Researcher: The target is the flagellum biosynthesis protein FlbT from Alphaproteobacteria.

Target sequence: MPLLIDFKSGDKLIINGSVLENIGGNTKILVHNNSAILREKEVLSHEDAQTPASRVYYELQNAYILLDPTERDESLKRFDQRLNEFIAACPNALDIALKVRDHVQNERVYKGLKEAQNLIKYESNVLAQFSKQLKAFLAENEQDETNSIDSDTVVDDIS

Starting minibinder: MFEKYIDEIFKEELEEFKKKSKNKSKKELKKEIKEFFEEHKNTKYAFSLMPAVQKMMEIVKKKN

Computed backbone of the complex, before any changes:
Amino acid sequence: MPLLIDFKSGDKLIINGSVLENIGGNTKILVHNNSAILREKEVLSHEDAQTPASRVYYELQNAYILLDPTERDESLKRFDQRLNEFIAACPNALDIALKVRDHVQNERVYKGLKEAQNLIKYESNVLAQFSKQLKAFLAENEQDETNSIDSDTVVDDIS
Amino acid sequence: MFEKYIDEIFKEELEEFKKKSKNKSKKELKKEIKEFFEEHKNTKYAFSLMPAVQKMMEIVKKKN
Repeated sequence: MPLLIDFKSGDKLIINGSVLENIGGNTKILVHNNSAILREKEVLSHEDAQTPASRVYYELQNAYILLDPTERDESLKRFDQRLNEFIAACPNALDIALKVRDHVQNERVYKGLKEAQNLIKYESNVLAQFSKQLKAFLAENEQDETNSIDSDTVVDDIS
Repeated sequence: MFEKYIDEIFKEELEEFKKKSKNKSKKELKKEIKEFFEEHKNTKYAFSLMPAVQKMMEIVKKKN
């Protein structure tokens, strides 16, 4: 079944290792053949692939888009390593990680990549929840000191 | 078993934090926790970071 791509002015996509850019007006593209396609918004840069889940995604992304078979095989090996590291670090997300592995083992690499987005979402939510907890903990000290200073120190500091 | 391996990633940093906490205020320690979290949150160690930071927070909570 053909893939319909909404390809707005200025958009970029990767198709079978080639980078296309729309330098005209908004348009739509119909891709009739099976192709390795990533839109620019689905591409994760090396600089942004620093966390456990994003490192899984990055290696799988490269295995999906790279043309050279040797580079693809190396990326798949690193993907396996990153996924094992993720599972060891975050066993609560095992079900998502196993879905990623199942897709890749059954040669459904793009579906595996989409499922790896769920690893990233899970990771982001866990870190965001922890960041809120930490921020509240840090604010308790500042609030307590402010209240104490207002009661005792403000009298002394009024010049 | 792999849980023990994960716990060891920041072991030295935790021991150093605990030793130094005896001579520092809660405010100073909270600043160090914030800096430690910011340093590591966007790294491959993000999931080991959270329990390490939680142990640091408990050290601060117990300090008088």

Modeller: All structures and outcomes here come from computational predictions assessed at the interface, not from measurements.

Researcher: The first trial changes the binder near the end of helix 3. What does K61R do?

Modeller: It outperforms the starting design in silico and becomes the parent, the best design so far, on which the next change is made. Lysine rests against the target's F137. Arginine keeps that contact and adds a salt bridge to the target's E140, probably helped by its longer reach and broad charged group. Nearby, binder I33 gains contact with F137, while binder K30 loses its hydrogen bond to that residue's backbone.

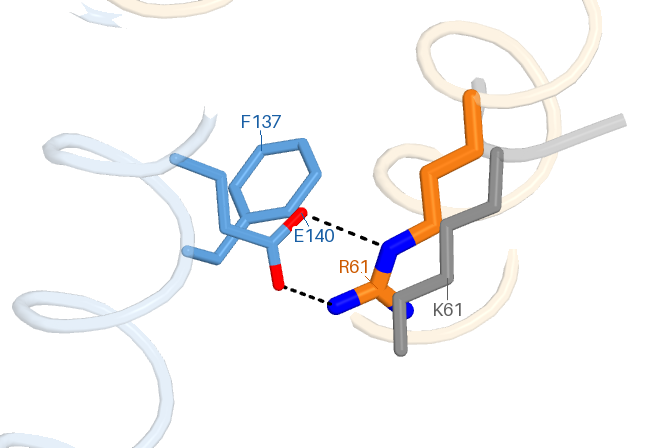
K61R beside target F137 and E140, with the old side chain gray, the new one orange and target residues blue. In every panel, a dashed line is a polar contact in that particular model; the text goes by what most predictions agree on, which may be fewer bonds.

Researcher: What about M50L, also in helix 3?

Modeller: This change underperforms the parent in silico, so methionine stays. M50 lies against the target's V126, L127 and F130, whereas leucine misses V126. The longer, more flexible methionine may fit this hydrophobic surface better in this parent.

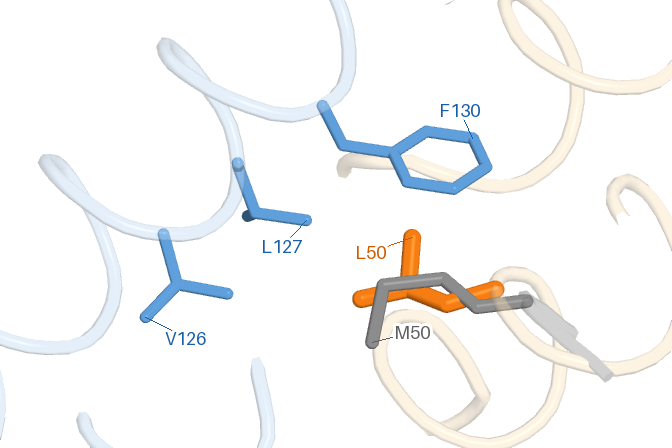
M50L with target V126, L127 and F130.

Researcher: How do F2N in helix 1, K34E in helix 2, K44E in the following loop and Q54S in helix 3 fare together?

Modeller: They outperform the parent in silico, and all are carried forward. Binder K44 puts a positive charge near the target's positive R55. Glutamate turns that into a salt bridge and keeps the backbone hydrogen bond with target Q50. At binder position 34, contact with target L138 persists. Binder N2 lacks phenylalanine's contact with target A88, and S54 only grazes target F130, where glutamine sat closer. Binder K30 also regains its hydrogen bond. The charge reversal at 44 is a plausible contributor, but no change is isolated.

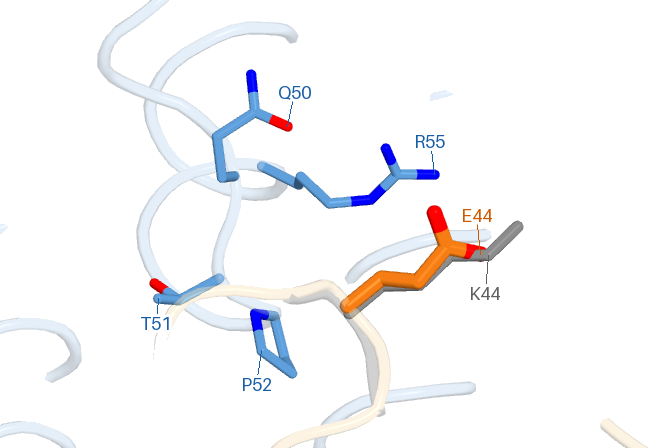
K44E with target Q50, T51, P52 and R55.

Researcher: And M1F, at the binder's N-terminus?

Modeller: It comes out about level with the parent and is not kept. Methionine touches the target's N84 and A88, while phenylalanine finds no lasting partner, and binder I6 loses target A88 and A89. That suggests these contacts contribute little.

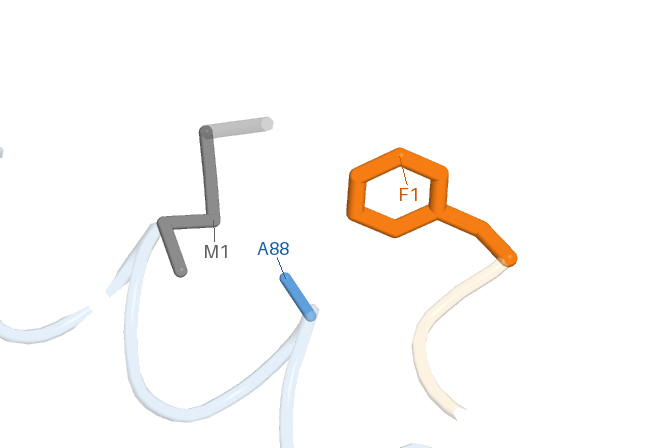
M1F near target A88, with the old binder laid onto the new pose.

Researcher: What happens with F47Y in helix 3?

Modeller: It underperforms in silico by a wide margin, so phenylalanine remains. Both rings sit among the target's P52, F86, A89, C90 and E123. Binder I6 loses target A88 and A89, but it does so harmlessly with M1F, so the contacts don't explain the drop. Perhaps the added hydroxyl is costly to bury in this largely nonpolar pocket.

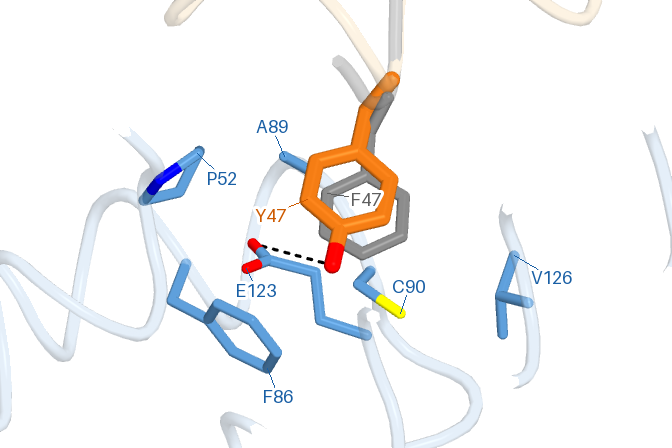
F47Y among target P52, F86, A89, C90, E123 and V126.

Researcher: Suppose the loop takes T43S while helix 3 takes P51I, V53I and S54E?

Modeller: That set underperforms heavily in silico and is dropped. Binder S43 loses threonine's faint contact with target Q50, T51 and P52, and binder position 51 has no stable partner before or after. Binder I53 meets target F130 as valine does, and E54 engages it more than serine does. Elsewhere, binder E44 loses its hydrogen bond to target Q50 and its packing against R55, and binder I6 leaves target A88. A disturbed loop could be responsible, though the cause can't be assigned to one change.

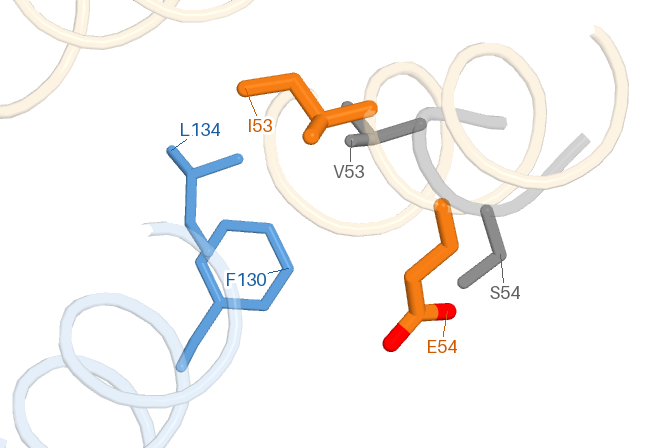
V53I and S54E with target F130 and L134.

Researcher: What does A46L do, early in helix 3?

Modeller: In silico it outperforms the parent and replaces it. Alanine touches the target's L127, while leucine reaches P52 and E123, which also line the pocket around binder F47. Target L127 now meets binder F37 and no longer M50. The larger hydrophobic side chain probably fills space at the pocket's rim that alanine leaves open.

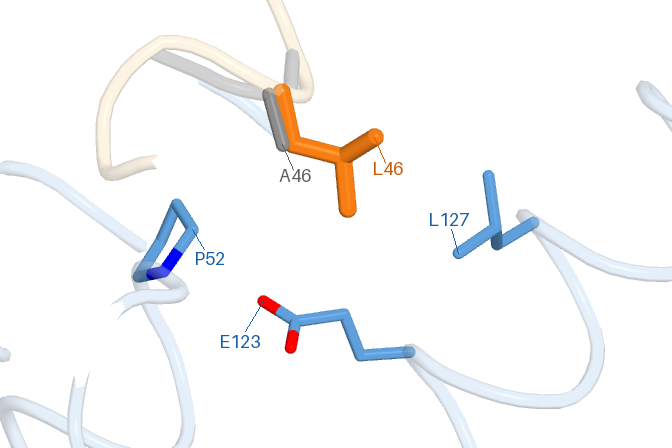
A46L with target P52, E123 and L127.

Researcher: And E34Y in helix 2?

Modeller: The result is essentially unchanged, and glutamate stays. Tyrosine leans on the target's L138, as both glutamate and the original lysine do. This contact seems to need only some side-chain surface, whatever the charge.

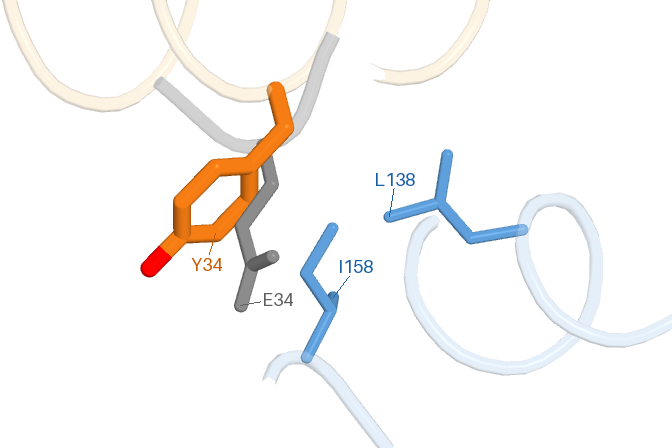
E34Y with target L138 and I158.

Researcher: How about K30R in helix 2, N42Q in the loop, and M57N and R61K in helix 3?

Modeller: Together they underperform sharply in silico, and none is kept. Binder M57 spans the target's F130, L134 and F137; asparagine retains only F137 and hydrogen bonds to N141. Binder K61 keeps the salt bridge to target E140 but leaves F137. Binder R30 gives up both its packing and its hydrogen bond with F137, gaining target E142 and a salt bridge to E145. Binder position 42 remains marginal.

Other packing shifts too: binder I33 loses target F137 and V53 loses F130, although binder L46 gains F130. The new polar contacts may be poor compensation for uncovering a hydrophobic helix face, but the individual effects can't be separated.

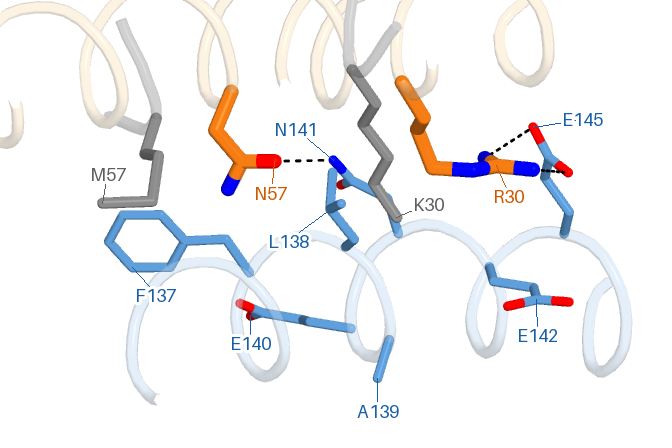
K30R and M57N with target F137, L138, A139, E140, N141, E142 and E145.

Researcher: What about K30E alone?

Modeller: It roughly ties with the parent, which keeps lysine. Glutamate still contacts the target's L138 and N141 but loses the packing and backbone hydrogen bond with F137. Neither that bond nor a positive charge appears essential here.

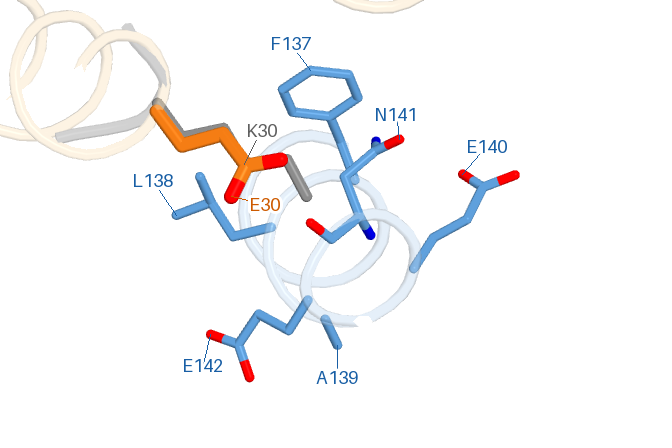
K30E with target F137, L138, A139, E140, N141 and E142.

Researcher: How does M50L fare on the current parent?

Modeller: This time it performs about the same, and methionine is retained. M50 now touches the target's V126 and F130, and leucine only F130. Since V126 is lost in both M50L trials, that loss alone can't explain the earlier drop. Position 50 may matter less now that binder L46 is present and F37 covers target L127.

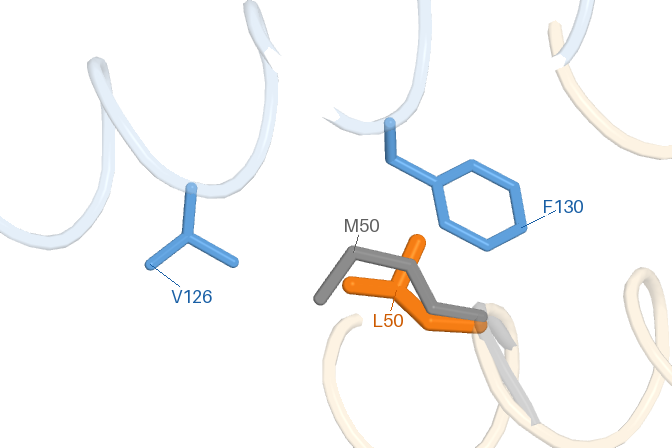
M50L with target V126 and F130.

Researcher: And F47L in the same helix?

Modeller: Leucine underperforms phenylalanine in silico and is set aside. It keeps the target's P52, F86 and A89 but falls short of C90 and E123. Binder L46 picks up target T51 and L127, apparently without making up the difference. The pocket seems to suit a full aromatic ring.

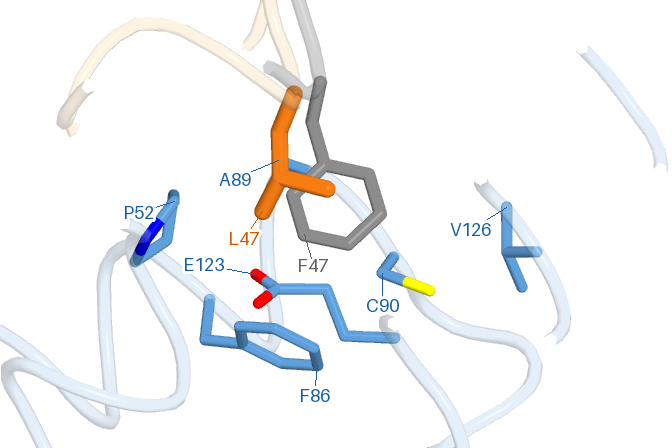
F47L among target P52, F86, A89, C90, E123 and V126.

Researcher: What comes of K27R and F37W in helix 2, K41F in the loop and F47V in helix 3?

Modeller: The combination greatly underperforms in silico, so the parent stands. Within the target pocket, valine reaches only A89. Binder W37 keeps target F130 and L134 but loses L127, which binder L46 picks up. Binder F41 loses lysine's glancing contacts, and R27 meets target E142 where lysine brushed E145. Binder E44 also loses its hold on target Q50 and R55. An underfilled pocket would agree with F47L, though the other changes may share the blame.

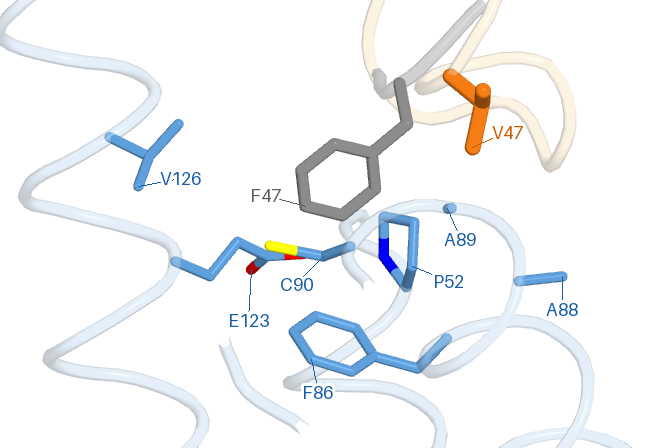
F47V among target P52, F86, A88, A89, C90, E123 and V126.

Researcher: What does V60T do, late in helix 3?

Modeller: It underperforms the parent in silico by a large margin, and valine stays. Both side chains touch the target's F137, and binder L46 gains target L127, so the contacts offer no clear explanation. Threonine has nearly valine's shape but swaps a methyl for a hydroxyl, which may be unfavorable against that aromatic ring.

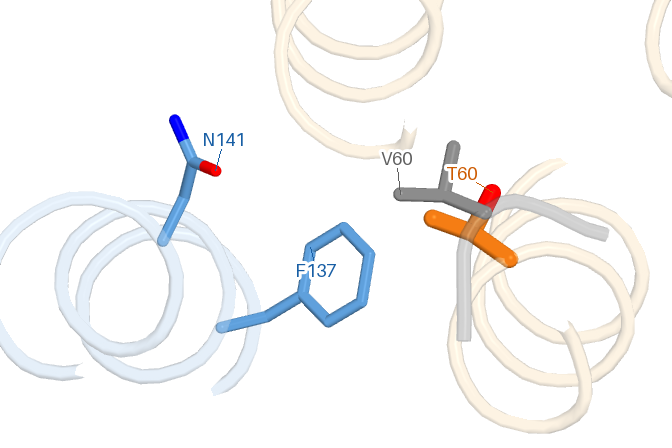
V60T with target F137 and N141.

Researcher: How about I6L in helix 1, F37I in helix 2, and S54V and R61F in helix 3?

Modeller: This trial underperforms severely in silico and is discarded. The prediction can't place the binder reliably, so its new contacts are unknown. In the parent, I6 meets target A89, F37 covers target L127, F130 and L134, S54 skims F130, and R61 engages target F137 and E140. Removing the ring at 37 or the charge at 61 could matter, but neither is tested alone.

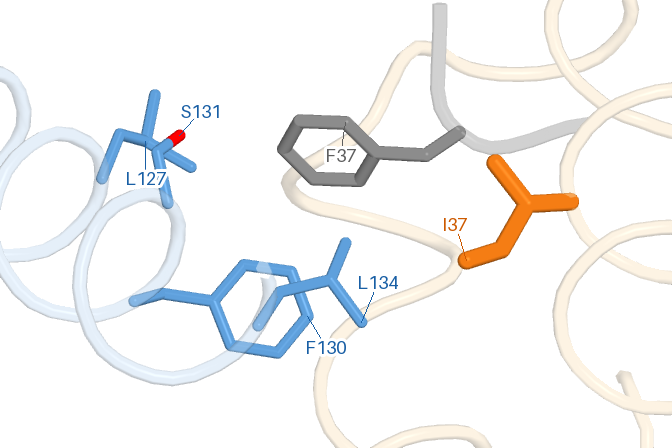
F37I with target L127, F130, S131 and L134.

Researcher: And T43N in the loop?

Modeller: It underperforms in silico, leaving threonine in place. Either residue only brushes the target's Q50, T51 and P52, so contacts don't account for it. Threonine's branched side chain might help shape the loop.

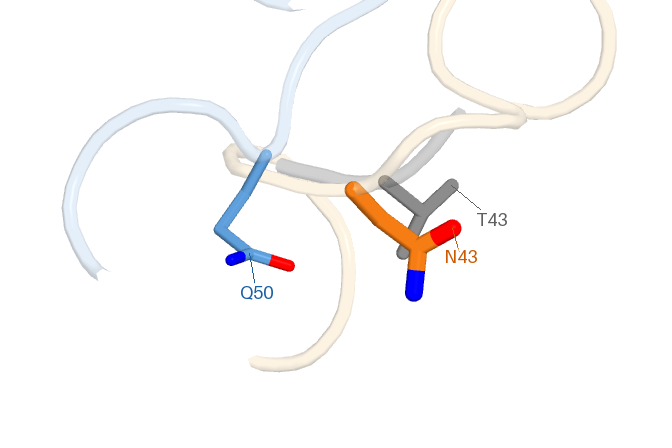
T43N near target Q50.

Researcher: Which design is best overall?

Modeller: The one carrying F2N, K34E, K44E, A46L, Q54S and K61R. It far outperforms the starting design in silico, and its interface is predicted with confidence.

Final sequence: MNEKYIDEIFKEELEEFKKKSKNKSKKELKKEIEEFFEEHKNTEYLFSLMPAVSKMMEIVRKKN

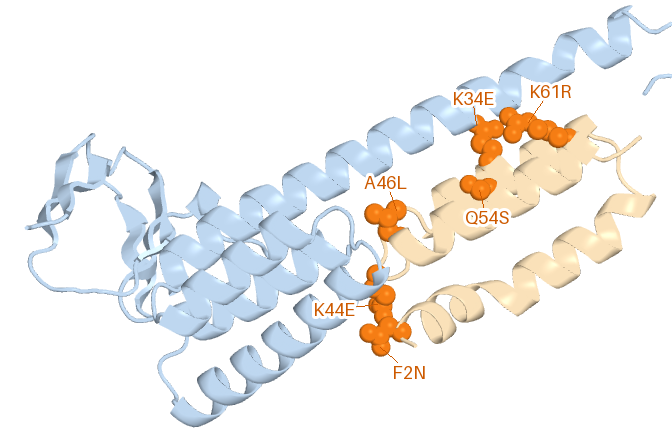
The whole final complex, with the target pale blue, the binder pale orange and side chains that differ from the start as orange spheres.

Researcher: What does this target want from a binder?

Modeller: The predictions favor phenylalanine at binder position 47, in the pocket formed by target P52, F86, A89, C90 and E123, with leucine beside it at 46. They also favor hydrophobic cover along the target helix from V126 to F137, supplied by binder I33, F37, M50, V53, M57 and V60.

At the edges, arginine at binder position 61 suits target F137 and E140. Glutamate at 44 avoids a like charge beside target R55, although it is never tested alone, and the final model shows its packing and backbone hydrogen bond without the salt bridge. Binder positions 1, 30 and 34 tolerate the single changes tried.

The predictions argue against a smaller or hydroxyl-bearing side chain at binder position 47, a polar one at 60 and replacing the loop's T43. Less certainly, since the evidence comes from combined changes, they also discourage replacing F37 or making position 57 polar.